# Nanobody edits against an Emiliania huxleyi EVE domain-containing protein

Target, an EVE domain-containing protein from Emiliania huxleyi: FWLIKSEPADYSIAALRVEGRTVWDGVRNPTARKHLRAMQVGDQCLFYHSSCKQIGVVGLATVCRAHYADPADQAWAVVDVEYQDTYRQIISLDALKQHRDGALAGMALFKMSRLSVQPVS

Starting nanobody, numbered sequentially along the chain: QVQLQESGGGLVQAGGSLRLSCAASGNISRLNRLGWYRQAPGKEREFVAGINYVYTAYADSVKGRFTISRDNAKNTVYLQMNSLKPEDTAVYYCAAERNINSPKYWGQGTQVTVSS

Here is the predicted structure of the unmutated complex.
Amino acid sequence: FWLIKSEPADYSIAALRVEGRTVWDGVRNPTARKHLRAMQVGDQCLFYHSSCKQIGVVGLATVCRAHYADPADQAWAVVDVEYQDTYRQIISLDALKQHRDGALAGMALFKMSRLSVQPVS
Amino acid sequence: QVQLQESGGGLVQAGGSLRLSCAASGNISRLNRLGWYRQAPGKEREFVAGINYVYTAYADSVKGRFTISRDNAKNTVYLQMNSLKPEDTAVYYCAAERNINSPKYWGQGTQVTVSS
């Protein structure tokens, strides 16, 4: 599993549902680039809403195209994702924090607030 | 900053066609995502069509009738609207963004009115 972060005012899970597929572009963090390059077609991504009133995992996307060069800057990578599901109840940041010492230990979400693409065990 | 200017709106009979244009100017390098939204009186603004380097997308209500395209040399995005219906009456807004998680730039809108 992966986690991809978006501000819903910029791009929400509802926008992905309407579009069906999109290019996950504009990533400019070297650690996130490494994670994008490790993604394989069929990998599932937790869609995470940040910088909003209800912060947390709101749904699921699937990698539908493995990494390629970002059209805006070829030093960086993108992947394509497709809509999979919107959860009836969000998995809030507070709920995720309750598992930080267990199954979610070491998640970059708890340590690296600016990391928009990360692995999930 | 980025300025977006819509044109091509107007009054048309049901079943007719219009082509909207949106010209981008200003600091327009790398506008990866372009789209059209519309807002009817008393309703929320809704997505109509979008285009990026790989995909086009359409709202279900316009699929098969509307076509989005772009001319990168002119920094212009188009919306070809065919088989227009009275329910397509709205102010149409052009939107652009540099990438998926960047703020949107908006045009001021152009009125489309479809008479029965």
């Amino acid at each position: 599993f992966w986690l991809i972060k978006s501000e819903p005012a910029d791009y929400s899970i509802a926008a992905l549902r309407v579009e069906g597929r999109t290019v996950w572009d504009g990533v400019r963090n070297p650690t996130a680039r490494k994670h994008l390059r490790a993604m394989q077609v069929g990998d599932q991504c937790l869609f995470y809403h940040s910088s909003c009133k209800q912060i947390g995992v709101v749904g699921l996307a699937t990698v539908c195209r493995a990494h390629y060069a970002d059209p805006a800057d070829q030093a960086w990578a993108v992947v394509d994702v497709e809509y999979q599901d919107t959860y009836r109840q969000i998995i809030s940041l507070d709920a995720l924090k309750q598992h930080r010492d267990g199954a979610l230990a070491g998640m970059a979400l708890f340590k690296m607030s600016r990391l928009s693409v990360q692995p999930v065990s | 900053q980025v300025q977006l200017q819509e044109s091509g709106g107007g009054l048309v009979q049901a079943g007719g066609s219009l082509r909207l244009s949106c010209a981008a100017s200003g600091n327009i390098s790398r506008l990866n995502r372009l789209g059209w939204y519309r807002q009817a009186p008393g309703k929320e603004r809704e997505f109509v069509a979008g285009i990026n380097y790989v995909y086009t997308a359409y709202a279900d209500s316009v699929k098969g009738r509307f076509t989005i395209s772009r001319d990168n040399a002119k920094n212009t995005v188009y919306l070809q609207m065919n088989s227009l219906k009275p329910e397509d009456t709205a102010v149409y807004y052009c939107a652009a963004e540099r990438n998926i998680n960047s703020p949107k730039y908006w045009g001021q809108g152009t009125q489309v009115t479809v008479s029965s």

All structures and binding changes described here are computed predictions, not experimental observations.

## Trial 1: A57L + I100L

A57L + I100L is predicted to be harmful, so the starting design stays. In CDR2, A57 rests against target E19, whereas the longer leucine meets target R21. In CDR3, L100 keeps the isoleucine's hold on target Y11, W24 and D25 but leaves T22. Binder R33 trades its salt bridge with target E19 for one with D25, and binder Y55 loses target D80. These shifts may explain the decline, but neither edit can be singled out.

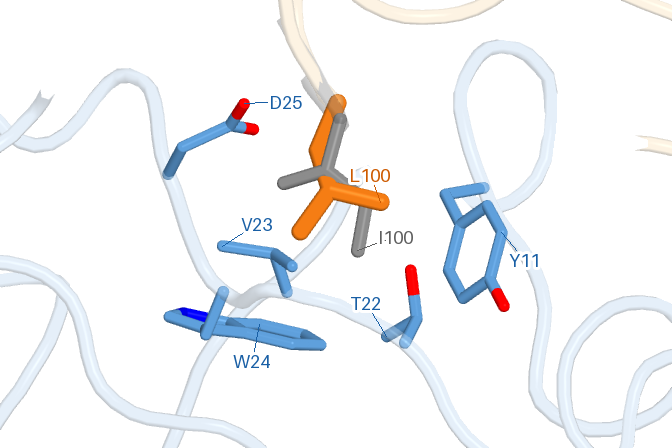
I100L near target Y11, T22, W24 and D25, with the old side chain gray, the new one orange and target residues blue. Dashes in these pictures mark polar contacts in a single prediction; a bond that most other predictions lack is treated as absent in the text.

## Trial 2: Y55N

Y55N is predicted to be helpful and becomes the best design so far. The CDR2 tyrosine lies across target R21, T22, V23 and D80, hydrogen bonding to D80. Asparagine instead bonds to the backbone of target E19. Binder N32 gains a hydrogen bond to the target V23 backbone and N52 gains one to target E19, while R33 and K104 lose theirs to target T22 and D10. Removing the bulky ring may let the neighboring asparagines settle closer to the target.

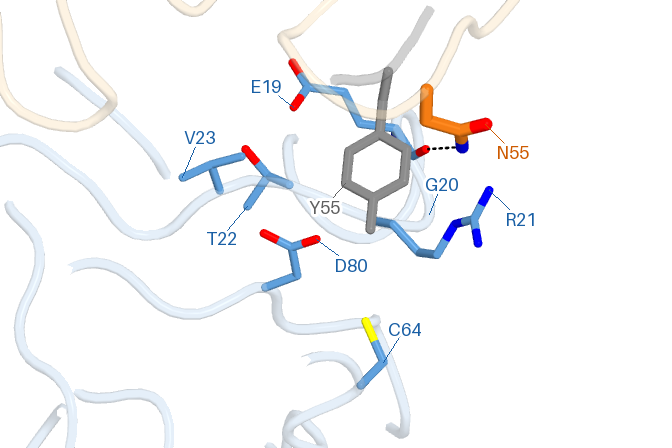
Y55N near target E19, R21, T22, V23 and D80.

## Trial 3: R98V + N101H

The CDR3 pair R98V + N101H is predicted to be helpful too, and both edits are carried forward. Position 98 only grazes target D25 with either side chain. N101 hydrogen bonds to target S6, whereas H101 lies against target W24 and G26 and bonds to the D25 backbone. A flat histidine ring plausibly suits that partly aromatic patch, though the trial does not separate the edits.

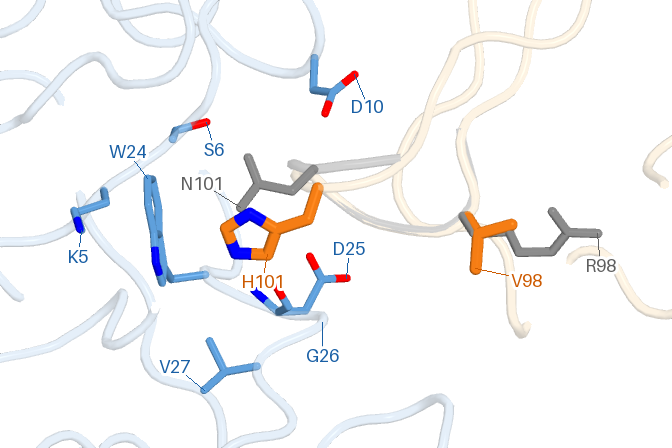
R98V + N101H near target S6, W24, D25 and G26.

## Trial 4: N55D + I100V

N55D + I100V is predicted to be very harmful, and neither edit is kept. D55 forms a salt bridge with target R21 in place of the asparagine's bond to the E19 backbone. V100 retains the isoleucine's contacts and adds a backbone hydrogen bond to target S6, while binder H101 loses its bond to target D25. Aspartate cannot donate a side-chain hydrogen bond and brings negative charge near target E19, which might outweigh the salt bridge.

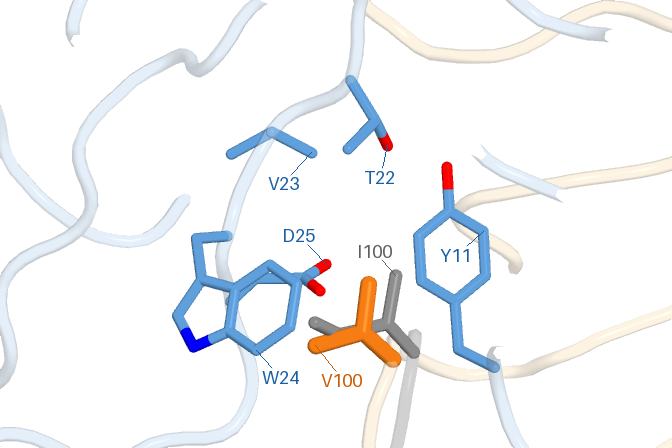
I100V near target Y11, W24 and D25.

## Trial 5: V54L + K104I

With V54L + K104I the change is predicted to be helpful, giving a new best design so far. In CDR2, V54 covers target R21, T22 and V23, and the longer leucine also reaches D80. In CDR3, K104 has no lasting contact, while I104 brushes target A9 and D10. The extra nonpolar contact may offset two apparent costs: binder E97 now sits near the like-charged target D10, and H101 loses its bond to target D25. The gain belongs to the pair.

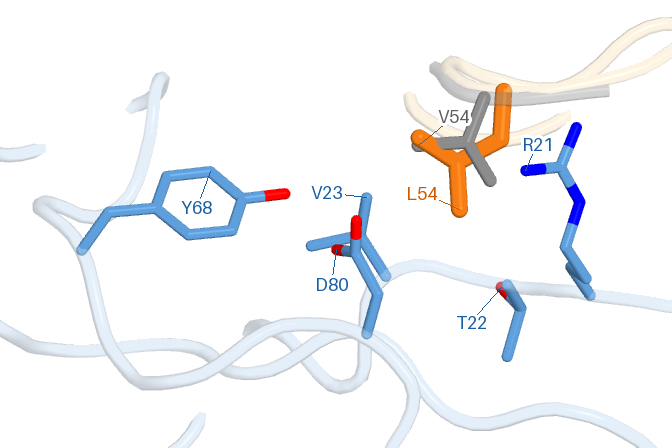
V54L near target R21, T22, V23 and D80.

## Trial 6: N52D + I100F

N52D + I100F is predicted to be very harmful and is dropped. The variant has no reliable modelled placement, so only the old contacts offer clues. N52 hydrogen bonds to target E19 and the R21 backbone, and an aspartate would face E19 with the same charge. I100 fits against target Y11 and W24, where phenylalanine may be too large.

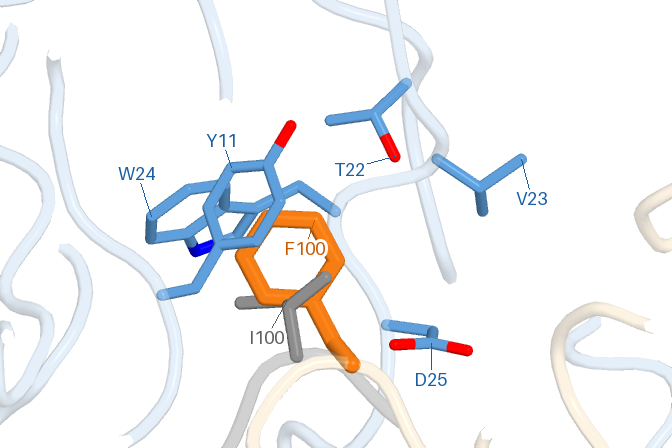
I100F near target Y11, W24 and D25.

## Trial 7: I100V

On its own, I100V is predicted to be harmless, but it brings no gain and I100 stays. The smaller valine still touches target Y11 and W24 and keeps the backbone hydrogen bond to D25, adding another to S6. This points to N55D as the likelier problem in trial 4, although the surrounding design has since changed.

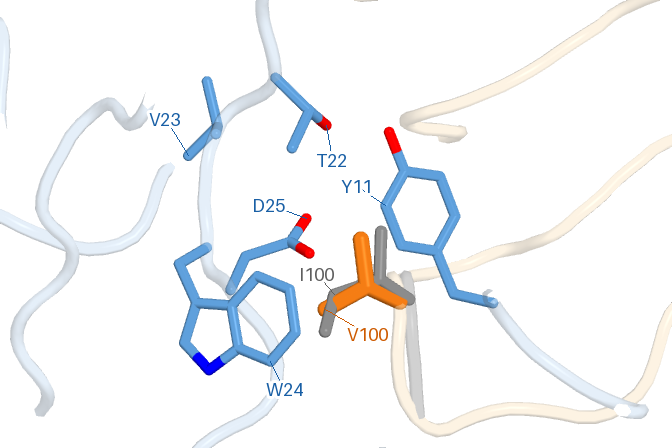
I100V near target Y11, V23, W24 and D25.

## Trial 8: N32F + N99E

The prediction for N32F + N99E is that it is very harmful, and the pair is discarded. No dependable complex emerges. In CDR1, N32 hydrogen bonds to target D25 and the V23 backbone, which a phenylalanine side chain cannot do. In CDR3, N99 lies against target D25 and G26, so glutamate would put one acid beside another. Either change could be responsible.

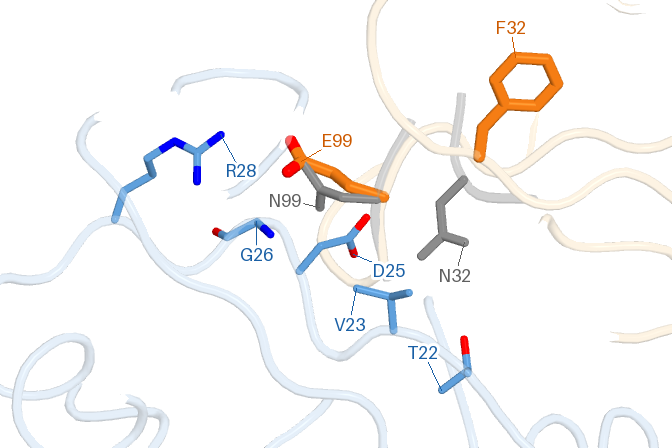
N32F + N99E near target V23, D25, G26 and R28.

## Trial 9: L31I + N99S

L31I + N99S is predicted to be harmless, leaving the best design so far unchanged. Neither leucine nor isoleucine at CDR1 position 31 holds a contact with the target. S99 still meets target D25 but no longer reaches G26, suggesting that a small neutral side chain is enough here.

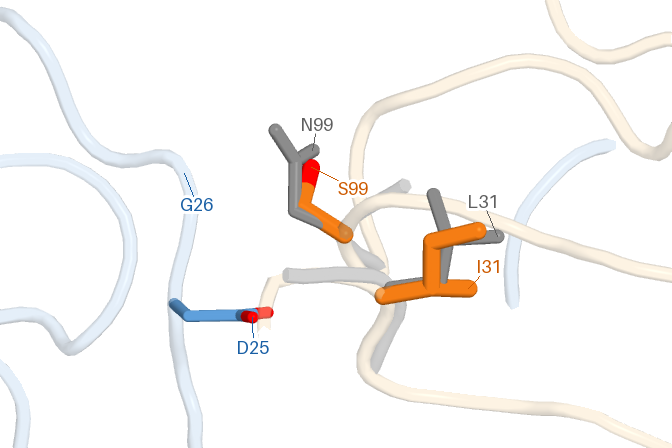
L31I + N99S, with target D25 and G26.

## Trial 10: N52E + S102H

Together, N52E + S102H is predicted to be very harmful and is not kept. The variant cannot be placed on the target with confidence. Glutamate replaces the asparagine that bonds to target E19 and R21, again setting an acid against E19. In CDR3, S102 only skims target D10, and the effect of a larger histidine there is unresolved.

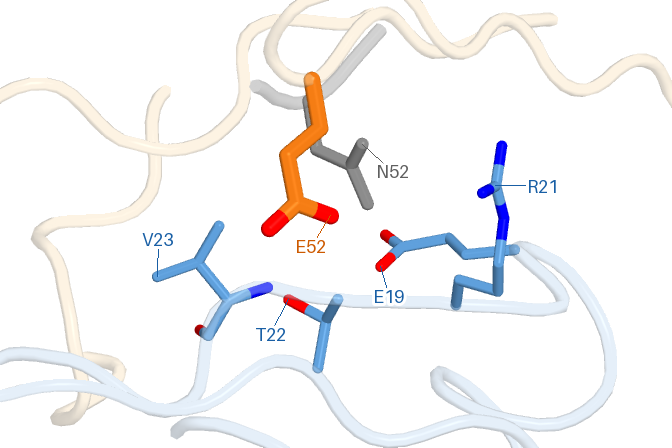
N52E laid onto the earlier design's pose, near target E19, R21, T22 and V23.

## Trial 11: R30S

R30S is predicted to be harmless, with no benefit, so R30 remains. This CDR1 arginine bonds to the backbone of target P71 and A72 in the starting design, but has no persistent contact in the best design so far. Serine has none either, which probably explains the unchanged result.

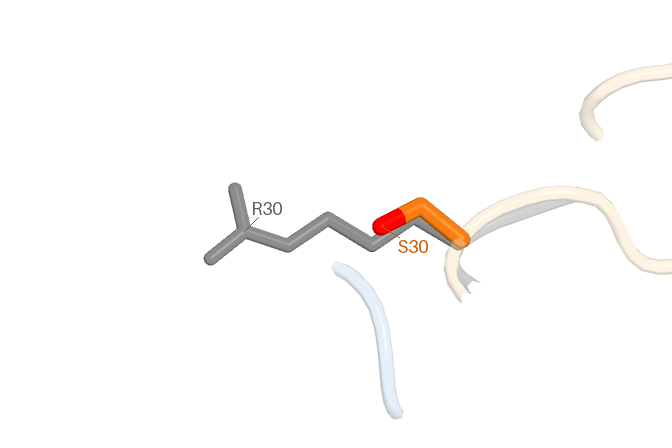
R30S, with no target residue close enough to be drawn.

## Trial 12: R33M + L54M

R33M + L54M is predicted to be very harmful and is set aside. Its position on the target is uncertain. In CDR1, R33 leans on target Y11 and forms a salt bridge with E19, which uncharged methionine cannot supply. At position 54, a more flexible chain replaces the branched leucine covering target R21 to V23 and D80. The lost charge pairing is a plausible cause, but it is not tested alone.

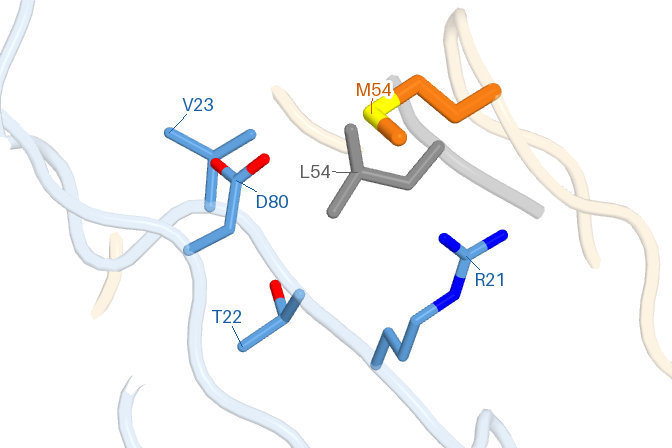
L54M laid onto the earlier design's pose, near target R21, T22, V23 and D80.

## Trial 13: L54R + I100F

L54R + I100F is likewise predicted to be very harmful, yields no trustworthy complex and is dropped. Arginine puts a positive charge where leucine lies against target R21, T22, V23 and D80, so repulsion from R21 could outweigh attraction to D80. Phenylalanine may again crowd target Y11 and W24. Both I100F variants fare badly, but each carries another suspect edit.

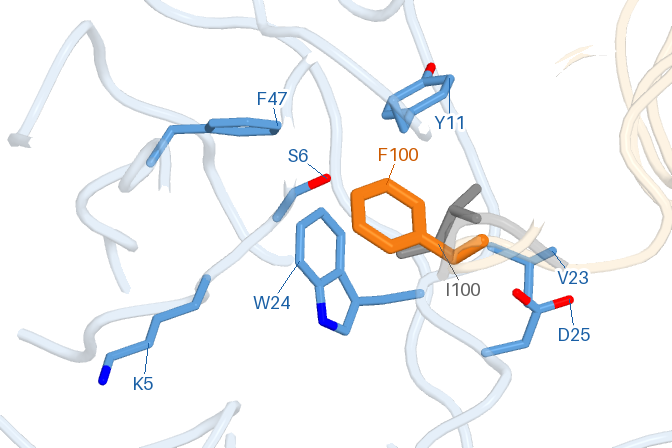
I100F near target S6, Y11, W24 and D25.

## Trial 14: N99S + H101N

N99S + H101N is predicted to be harmful, so N99 and H101 stay. S99 touches target D25 without G26, as in trial 9. N101 gives up the histidine's contact with target W24 and G26 and makes only glancing contact with K5, D10 and D25. Since N99S is tolerated alongside L31I, losing the histidine ring is the likelier cause.

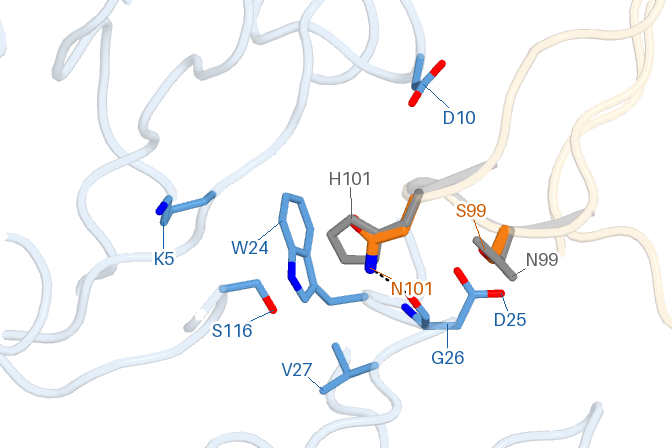
N99S + H101N near target K5, D10, W24, D25 and G26.

## Trial 15: N32M + N99R

For N32M + N99R the effect is predicted to be very harmful, and neither edit is retained. There is no credible binding arrangement to inspect. Methionine cannot reproduce the hydrogen bonds from N32 to target V23 and D25. R99 could in principle pair with target D25, but is much longer than the asparagine lying there. As in trial 8, both positions change at once, so their effects remain entangled.

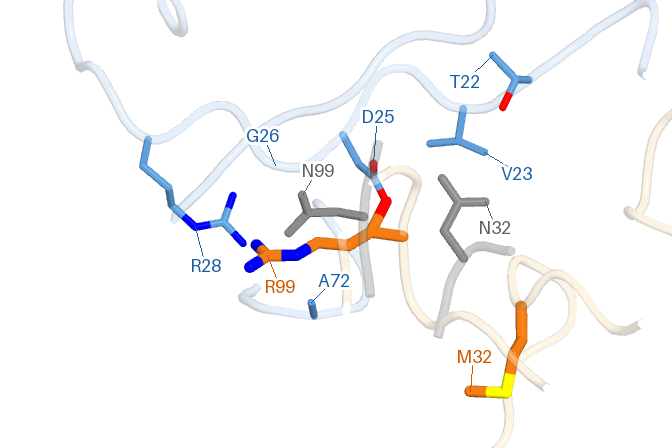
N32M + N99R near target V23, D25, G26 and R28.

## Trial 16: N52Y + I100V

N52Y + I100V is predicted to be very harmful and is discarded. Y52 rests against target E19 without the asparagine's hydrogen bonds to E19 and R21. Binder N32 loses target D25 and L54 loses target R21, and new bonds from binder R33 and Y53 evidently do not compensate. V100 keeps the isoleucine's contacts and is harmless alone, which implicates N52Y. The site appears to need a compact, neutral hydrogen-bonding group.

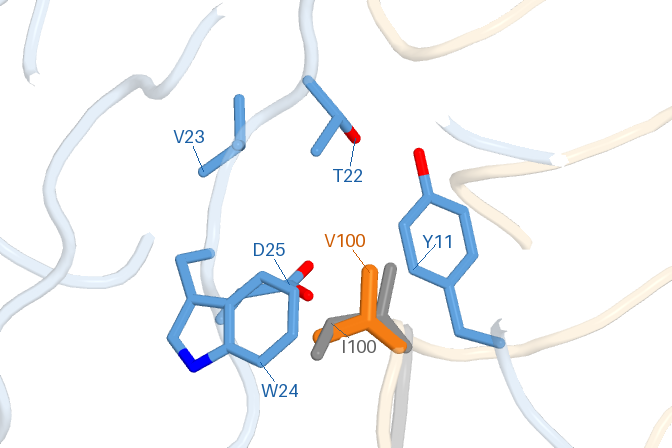
I100V near target Y11, T22, W24 and D25.

## Trial 17: R33S + L54I

R33S + L54I is predicted to be harmful and is not carried forward. I54 touches the same target residues as leucine. The short S33, however, hardly reaches target E19, losing the arginine's salt bridge and its contact with target Y11. The contacts suggest that position 33 matters more, though neither edit is isolated.

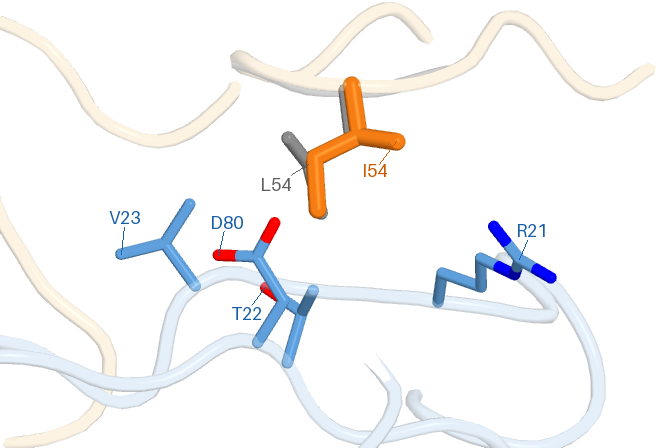
L54I near target R21, T22, V23 and D80.

## Trial 18: Y53G

Y53G is predicted to be harmful, so the tyrosine stays. Its ring extends from CDR2 onto target V23 and P71, while glycine keeps no contact. Binder H101 regains its bond to the target D25 backbone, but that apparently cannot replace the lost nonpolar surface. Glycine may also loosen the loop.

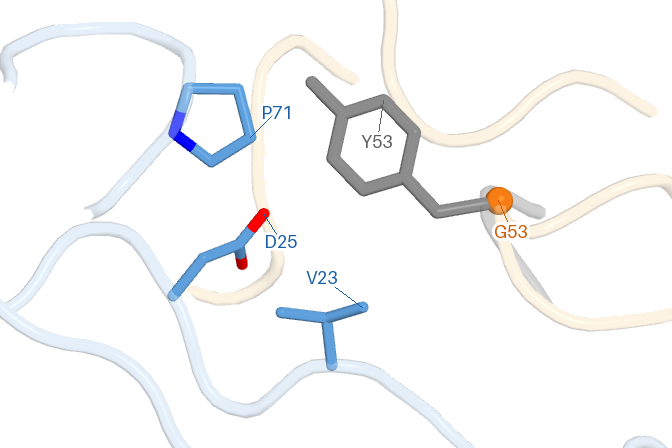
Y53G near target V23, D25 and P71.

## The design with V54L + Y55N + R98V + N101H + K104I

The overall best design comes from trial 5. It is predicted to bind far better than the start, with moderate confidence in the modelled interface.

Final sequence: QVQLQESGGGLVQAGGSLRLSCAASGNISRLNRLGWYRQAPGKEREFVAGINYLNTAYADSVKGRFTISRDNAKNTVYLQMNSLKPEDTAVYYCAAEVNIHSPIYWGQGTQVTVSS

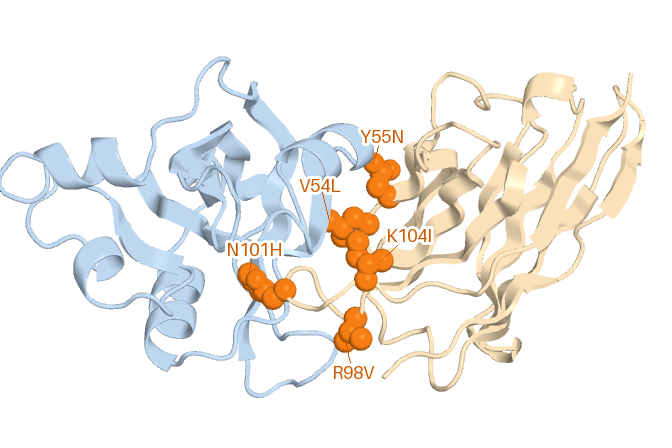
The final complex, with the target pale blue, the binder pale orange and side chains that differ from the start as orange spheres.

## What this target wants from a binder

The predictions favor a binder that follows the target from E19 to G26, with neutral hydrogen-bonding side chains beside the acidic residues. Binder N52 and N55 engage target E19, N32 engages target V23 and D25, and R33 supplies a salt bridge to E19. The evidence for N32 and R33 comes only from paired edits.

Shape matters around these polar contacts. The predictions favor Y53 against target V23 and P71, leucine at binder position 54 across target R21 to V23, isoleucine or valine at 100 against target Y11 and W24, and histidine at 101 beside target W24 and G26. Binder positions 30 and 31 tolerate the changes tried, and 99 accepts serine.

They disfavor tyrosine at binder positions 52 and 55 and glycine at 53. Acids at 52, 55 and 99, long or bulky residues at 32 and 99, and phenylalanine at 100 also look best avoided, although each appears only alongside another edit.